Mutations in a minibinder against alanine–glyoxylate transaminase

The target was alanine–glyoxylate transaminase from Teladorsagia circumcincta.

Target sequence: MSDSREGLQYLFKTKSNYTFAVSGTGHAGMECALVNLLERGDVFLVVEIGIWGKRAADLGSRMGATVHTVTAPHGQAVEKEAIEEALAKYKPAVLFVCHGESSTGVQQPLDGLGEACARHGTLLLVDTVASIGGAEFRMDEWGVDCVYAATQKVLNAPPGLAPISFSDKAV

Starting minibinder: QHYFDRRLRRVRSLFDFFRDRADFSLLSVAASILNLIADLLSKAKKKGDDSFSDEDRKRLRFYFRMFMKMYRWFMDELEEEEEEQ

Structure prediction before any mutation:
């Protein structure tokens, strides 16, 4: 329903009119995001700190993207400098980051990442399934181009929804 | 609005192809997109005018594009499965 758009815009701190929900888990949100952001042959860069990054890399590869990953030792976030180096090296169309990795308990800092992506012509995709509502998230201020979550009840929606938003640049 | 109504009928036909073949997750996303399209068109009809705002037209174009990308990805997966056999 279009009535729920305002609530989801508040959730993500965005004015984007491309804010809605799809039925399903966070996996459905990831599918919706990647199908829309990636074309066959695109370069896809994944900040891989756990299972959700591995899943994103696999899905991107199956969609025909050339996938690169940036990793850190288990239980650690990836350093911003390593992410920026990979952005410069691979020039990806899309960068994937899981904001909070439930499999490891690691939270990936996003400070300055939207600006770095913009400098490199990269769309920033953030998975907030585990972090939304518990950690601050501000889609527009942080330069995020696509975000998704999963929630049981949002704006009179039935359980099992994946809220999602796309920036104008991502559309 | 006649353009968007015809296009909706076309993508619903493609969705029927999905229904029998797609994974639950993909089918759920595609159905959600169709519902978003139908809801937006229904609201336009309630207003009693055939013209959408520019914003509504942009959202509608985005939803149709999204559905077609889901469909193309699905068709690519079918082709890959056939090649593996």
């Amino acid at each position: 329903m279009s009535d729920s758009r305002e609530g989801l815009q508040y959730l993500f701190k965005t004015k984007s009119n491309y804010t809605f929900a799809v039925s399903g888990t966070g996996h459905a949100g990831m599918e919706c995001a990647l199908v829309n952001l990636l074309e066959r042959g695109d370069v896809f860069l994944v900040v891989e700190i756990g299972i959700w990054g591995k899943r994103a890399a696999d899905l991107g590869s199956r969609m025909g993207a050339t996938v690169h990953t940036v990793t850190a030792p288990h239980g650690q976030a990836v350093e911003k400098e390593a992410i920026e180096e990979a952005l410069a090296k691979y020039k990806p169309a899309v960068l994937f980051v899981c904001h909070g990795e439930s499999s490891t308990g690691v939270q990936q800092p996003l400070d300055g990442l939207g600006e770095a992506c913009a400098r490199h012509g990269t769309l920033l995709l953030v998975d907030t399934v585990a972090s939304i509502g518990g950690a601050e998230f501000r889609m527009d201020e942080w330069g995020v181009d696509c975000v998704y979550a999963a929630t049981q009840k949002v704006l009179n929606a039935p359980p099992g929804l994946a809220p999602i938003s796309f920036s104008d640049k991502a559309v | 609005q006649h353009y968007f109504d015809r296009r909706l009928r076309r993508v619903r036909s493609l969705f029927d192809f999905f229904r029998d073949r797609a994974d639950f997750s993909l089918l759920s996303v595609a159905a959600s997109i169709l519902n978003l399209i139908a809801d937006l068109l229904s609201k336009a009809k309630k207003k009693g005018d055939d013209s959408f705002s520019d914003e509504d037209r942009k959202r509608l174009r985005f939803y149709f594009r999204m559905f077609m990308k889901m469909y193309r990805w699905f068709m690519d997966e079918l082709e890959e499965e056939e090649e593996e056999q």

All structures and outcomes were computed rather than measured, so binding is only predicted.

1. The first variant changed binder valine 29 to isoleucine, lysine 43 to histidine, methionine 66 to histidine and tryptophan 73 to isoleucine. On the target, Val29 had touched Val22, Ala28 and Cys32; Met66, Phe20 and Asn36; and Trp73, Val35 and Met63. Predicted affinity was much lower. Binder His66 gained hydrogen bonds but left target Phe20, and binder Ile73 missed target Met63, suggesting a cost in nonpolar contact.

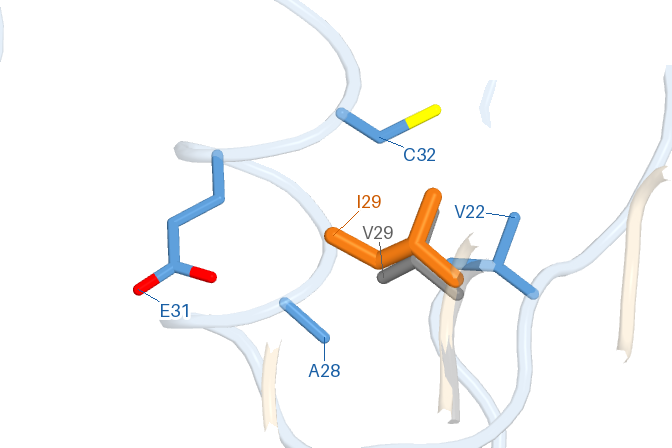
Binder valine 29 to isoleucine near target Val22, Ala28, Glu31 and Cys32, with the old side chain gray, the new one orange and the target blue. Only one of the repeated predictions is pictured each time, with dashes for its possible hydrogen bonds; the text counts only contacts that most of the models share.

2. Phenylalanine 15 to tyrosine, away from the interface, accompanied methionine 66 to leucine, beside target Phe20 and Asn36, and glutamate 77 to arginine, where a salt bridge had reached target Arg62. Predicted affinity was higher, and this variant became the current lead. Binder Leu66 retained target Asn36, which binder Phe62 now also touched, while binder Arg77 had no steady partner. These contacts did not explain the gain.

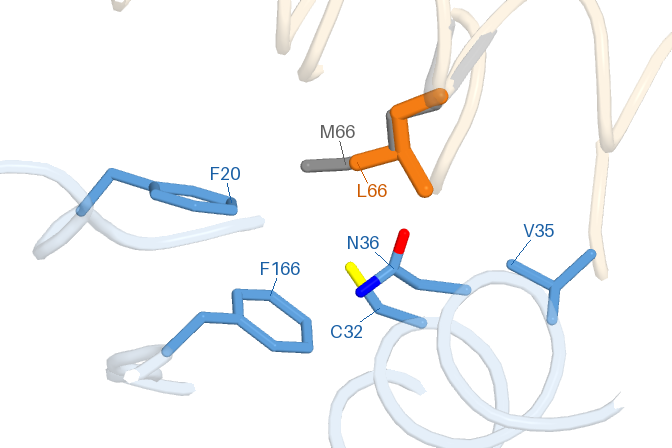
Methionine 66 to leucine, with target Phe20, Cys32, Val35 and Asn36.

3. Next came serine 25 to threonine, tryptophan 73 to alanine and methionine 75 to arginine. The serine had hydrogen-bonded to target Glu31, and the tryptophan had touched target Met63. Predicted affinity was essentially unchanged, and the current lead stayed. Binder Thr25 rested against target His27, Ala28 and Glu31, perhaps offsetting the lost ring, as binder Ala73 only grazed target Val35.

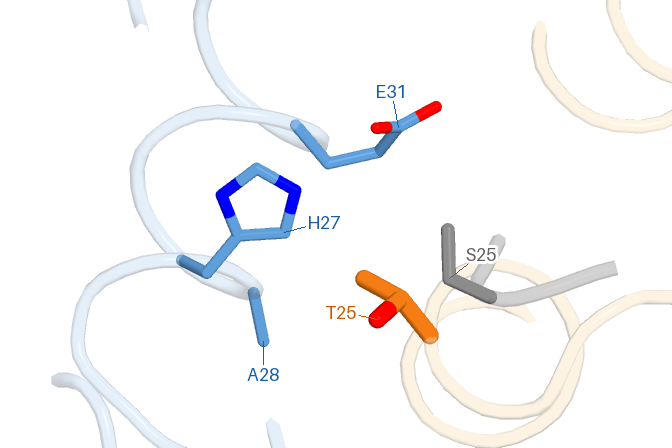
Serine 25 to threonine, with target His27, Ala28 and Glu31.

4. This variant combined lysine 58 to arginine, arginine 59 to phenylalanine, arginine 65 to histidine and leucine 66 to threonine. Binder Arg59 had lain against target Asn17 and Tyr18, and binder Leu66 against target Asn36; the other two were peripheral. Predicted affinity was far lower, with no reliable placement. Threonine, short and polar, may have filled position 66 poorly.

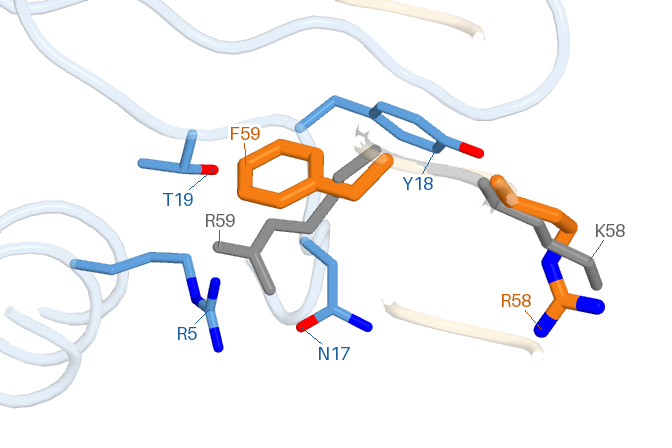
Arginine 59 to phenylalanine and lysine 58 to arginine, with target Arg5, Asn17 and Tyr18.

5. Serine 25 to histidine, beside target Glu31, joined phenylalanine 62 to tyrosine and methionine 70 to tryptophan. The phenylalanine had nestled among target Tyr18, Phe20, Asn36, Phe166 and Val171, and the methionine against target Val35. The model gave much lower affinity and an uncertain complex. All three side chains grew, so crowding was plausible.

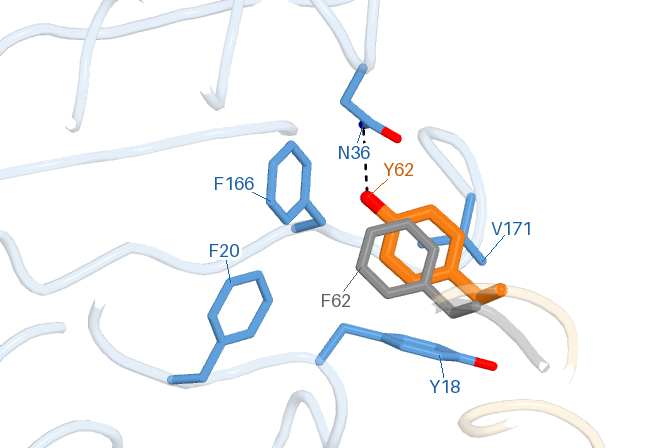
Phenylalanine 62 to tyrosine, with target Tyr18, Phe20, Phe166 and Val171.

6. The mutations were lysine 58 to glutamate, arginine 59 to phenylalanine, tyrosine 63 to tryptophan and arginine 65 to lysine. The main contacts involved were binder Arg59 with target Asn17 and Tyr18, and binder Tyr63 with target Phe20. Predicted affinity was far lower, and docking was unresolved. Phenylalanine at 59 had now accompanied two losses, despite removing a like charge near target Arg5, perhaps because this partly polar patch suited a flexible, polar neighbour.

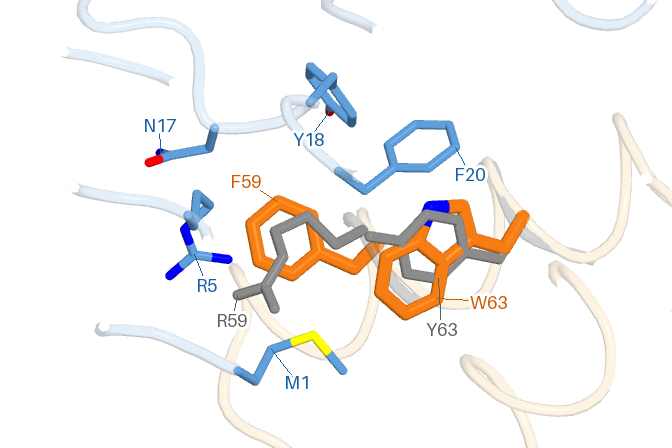
Arginine 59 to phenylalanine and tyrosine 63 to tryptophan, with target Asn17, Tyr18 and Phe20.

7. Isoleucine 33 to serine, leucine 36 to lysine and phenylalanine 62 to valine altered three residues around target Phe20, the first only lightly touching it. Much lower predicted affinity followed, without a dependable binding mode. Shrinking two nonpolar side chains and charging a third probably left this greasy patch poorly covered.

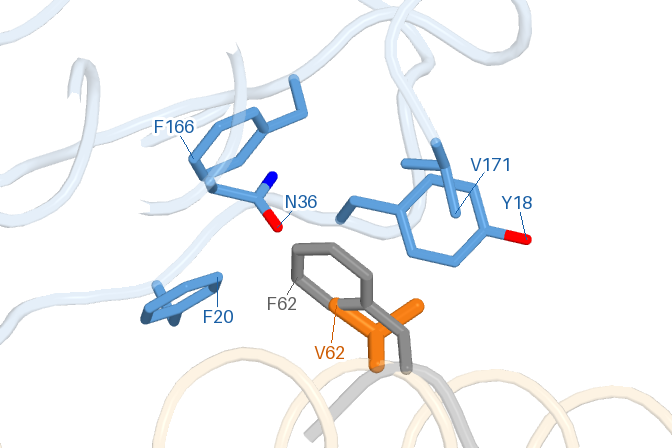
Phenylalanine 62 to valine, with target Tyr18, Phe20, Phe166 and Val171.

8. Serine 28 to glycine was combined with valine 29 to isoleucine, leucine 40 to isoleucine and methionine 70 to leucine. The serine had brushed target Ser23, the valine had touched target Val22, Ala28 and Cys32, and the methionine target Val35. Predicted affinity was higher, making this the current lead. Binder Ile29 additionally reached target Glu31, binder Leu70 kept target Val35, and binder Arg59 hydrogen-bonded to the backbone of target Asn17. A closer fit may have helped, although Ile29 had also appeared in the much poorer first variant.

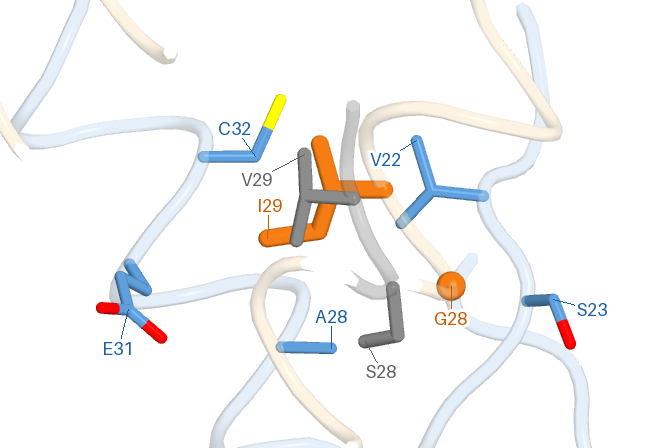
Valine 29 to isoleucine and serine 28 to glycine, with target Val22, Ser23, Ala28, Glu31 and Cys32.

9. Leucine 26 to arginine and glycine 28 to tyrosine, beside target Glu31 and Ser23 respectively, accompanied lysine 69 to glutamate. The lysine had touched target Val35, hydrogen-bonded to Asn36 and formed a salt bridge with Glu39. Predicted affinity was much lower. Binder Arg26 paired with target Glu31, but binder Glu69 lost the lysine's polar bonds, plausibly repelled by target Glu39.

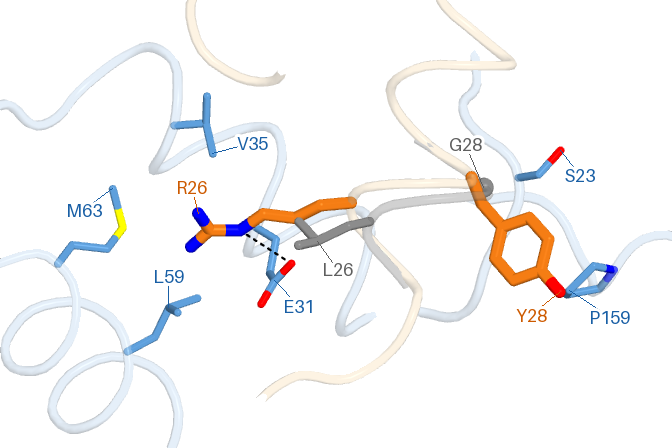
Leucine 26 to arginine and glycine 28 to tyrosine, with target Ser23 and Glu31.

10. This variant carried leucine 26 to phenylalanine, glycine 28 to alanine, phenylalanine 62 to tryptophan and arginine 77 to lysine. In the current lead, the leucine touched target Glu31 and the arginine formed a salt bridge with it, while the glycine skimmed target Ser23 and the phenylalanine occupied the aromatic patch. Modelled affinity was far lower. Binder Trp62 and Lys77 preserved their contacts, but binder Phe26 had none, and the backbone bond to target Asn17 disappeared. Added bulk may have shifted the helices.

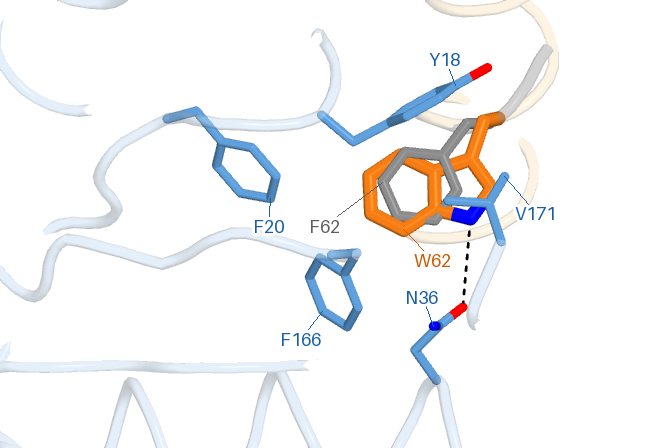
Phenylalanine 62 to tryptophan, with target Tyr18, Phe20, Asn36 and Phe166.

11. Serine 25 to phenylalanine, beside target Glu31, came with leucine 36 to methionine and phenylalanine 62 to aspartate, both against target Phe20. The binder's predicted affinity was much lower and its position indeterminate. Burying a carboxylate among aromatic rings was probably costly.

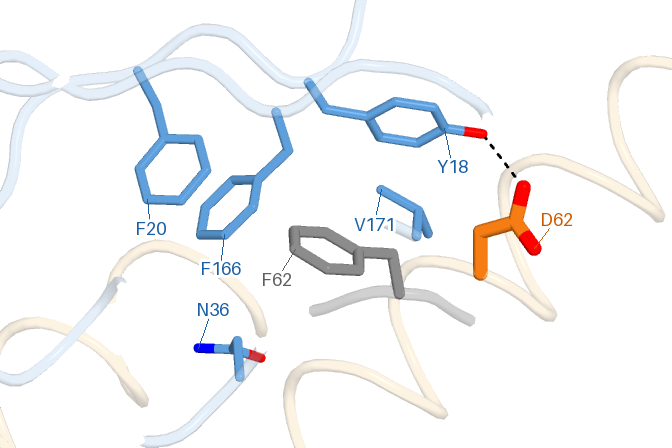
Phenylalanine 62 to aspartate, with target Tyr18, Phe20 and Phe166.

12. Glutamate 55 to serine, lysine 58 to tryptophan, tyrosine 63 to methionine and leucine 66 to serine were tested together. The glutamate had bonded to target Arg5 and Asn17, the lysine had grazed target Tyr18, and the other two had covered target Phe20. Predicted affinity was far lower, and no convincing complex emerged. The serines likely sacrificed both a salt bridge and nonpolar packing.

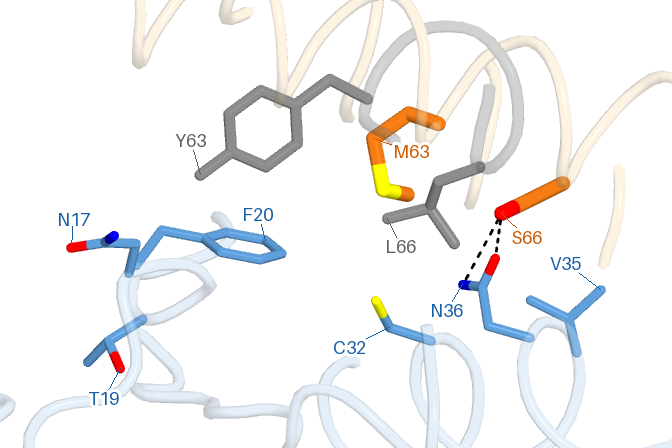
Leucine 66 to serine and tyrosine 63 to methionine, with target Phe20, Cys32 and Asn36.

13. The mutations were leucine 66 to isoleucine, against target Phe20, Cys32 and Asn36; leucine 70 to methionine, against target Val35; and arginine 77 to valine, opposite target Glu31. Affinity was predicted to be much lower. Binder Ile66 retained only target Asn36, and the salt bridge at 77 vanished. Branching close to the backbone, shared with threonine, may have suited position 66 poorly.

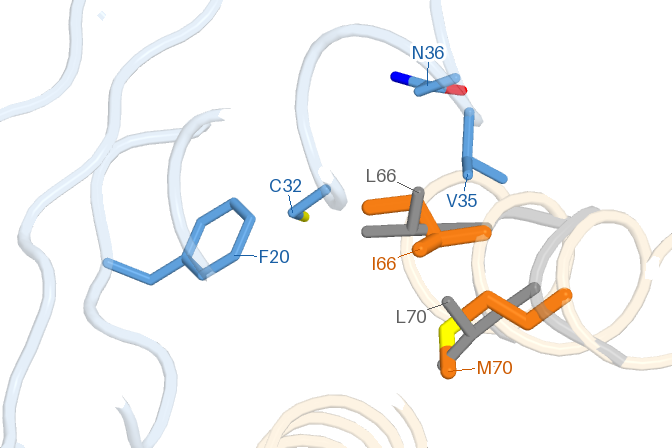
Leucine 66 to isoleucine and leucine 70 to methionine, with target Phe20, Cys32, Val35 and Asn36.

14. Serine 25 to leucine, leucine 26 to asparagine and arginine 77 to lysine changed three partners of target Glu31. Predicted affinity was lower. Binder Asn26 and Lys77 both bonded to that glutamate, but binder Leu25 had no steady contact and binder Asp76 lost its salt bridge with target Arg40, losses that apparently outweighed the new hydrogen bond.

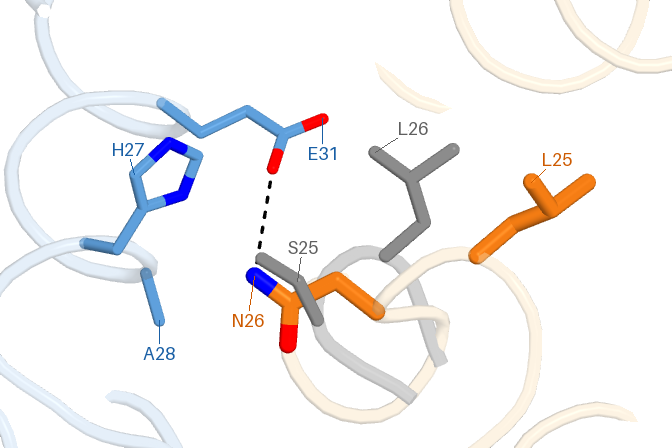
Leucine 26 to asparagine and serine 25 to leucine, with target His27, Ala28 and Glu31.

15. Serine 32 to leucine and tyrosine 63 to phenylalanine accompanied tryptophan 73 to aspartate and aspartate 76 to tyrosine. The serine had hydrogen-bonded to the backbone of target Ser23, the tyrosine had touched target Phe20, the tryptophan now spanned target Glu31, Val35, Leu59, Arg62 and Met63, and the aspartate had paired with target Arg40. Predicted affinity was far lower, with no trustworthy arrangement. Since alanine had been tolerated at 73, charge near target Glu31 or the other mutations may have mattered more than the missing ring.

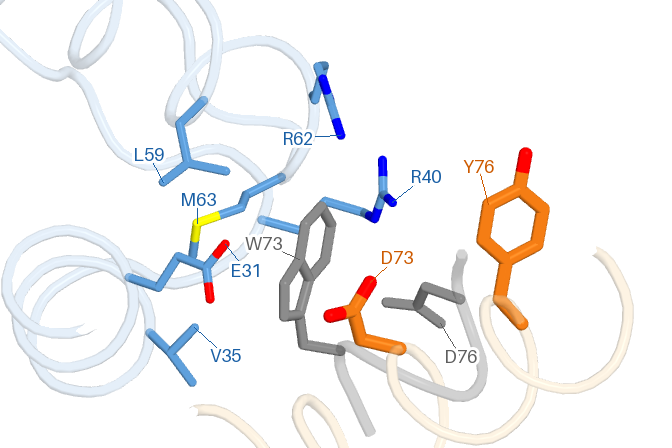
Tryptophan 73 to aspartate and aspartate 76 to tyrosine, with target Glu31, Val35, Arg40 and Met63.

16. Arginine 65 to histidine, at the rim near target Val171, joined lysine 69 to arginine, facing target Asn36 and Glu39, and leucine 70 to phenylalanine, against target Val35. The result was much lower predicted affinity. Binder Arg69 kept the salt bridge but lost the hydrogen bonds to target Asn36, and binder Ser25 and Leu26 left target Glu31, suggesting that larger side chains had displaced the neighbouring helix.

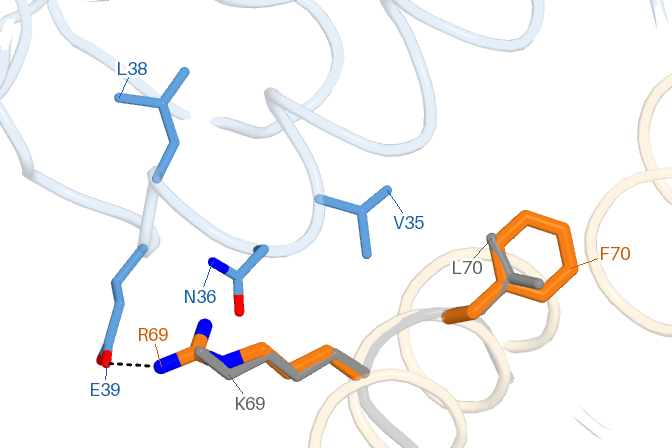
Lysine 69 to arginine and leucine 70 to phenylalanine, with target Val35, Asn36 and Glu39.

Variant 8, which also carried the mutations of variant 2, was the best overall, with a confidently modelled interface and much higher predicted affinity than the starting design.

Final sequence: QHYFDRRLRRVRSLYDFFRDRADFSLLGIAASILNLIADILSKAKKKGDDSFSDEDRKRLRFYFRLFMKLYRWFMDRLEEEEEEQ

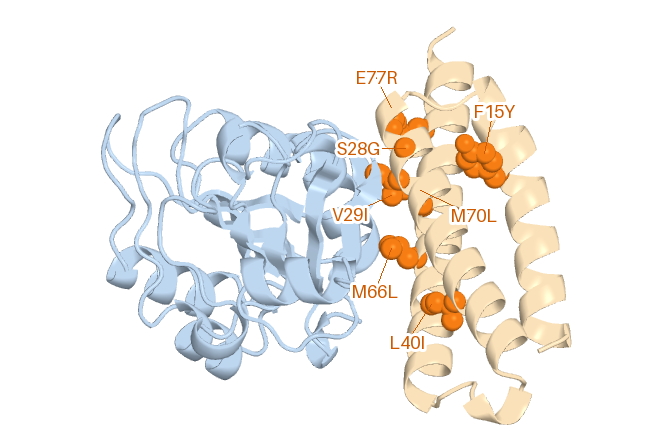
The final complex, with the target pale blue, the binder pale orange and mutated side chains as orange spheres.

Although no mutation was tested alone, the predictions favored a closely fitted nonpolar core: binder Phe62 in the target's aromatic patch, Leu36, Tyr63 and Leu66 around target Phe20, Ile29 against target Val22 and Cys32, and Leu70 against target Val35. Binder Trp73 made broad contacts but had been replaceable in an earlier lead. Around this core they favored small residues at binder positions 25, 28 and 32, Arg59 beside target Asn17, and complementary charges, with binder Glu55, Lys69, Asp76 and Arg77 facing target Arg5, Glu39, Arg40 and Glu31, respectively. They disfavored variants that replaced binder Phe62, put polar or β-branched residues at 66, added bulk at 25, 28 or 70, or placed acids at 69 or 73.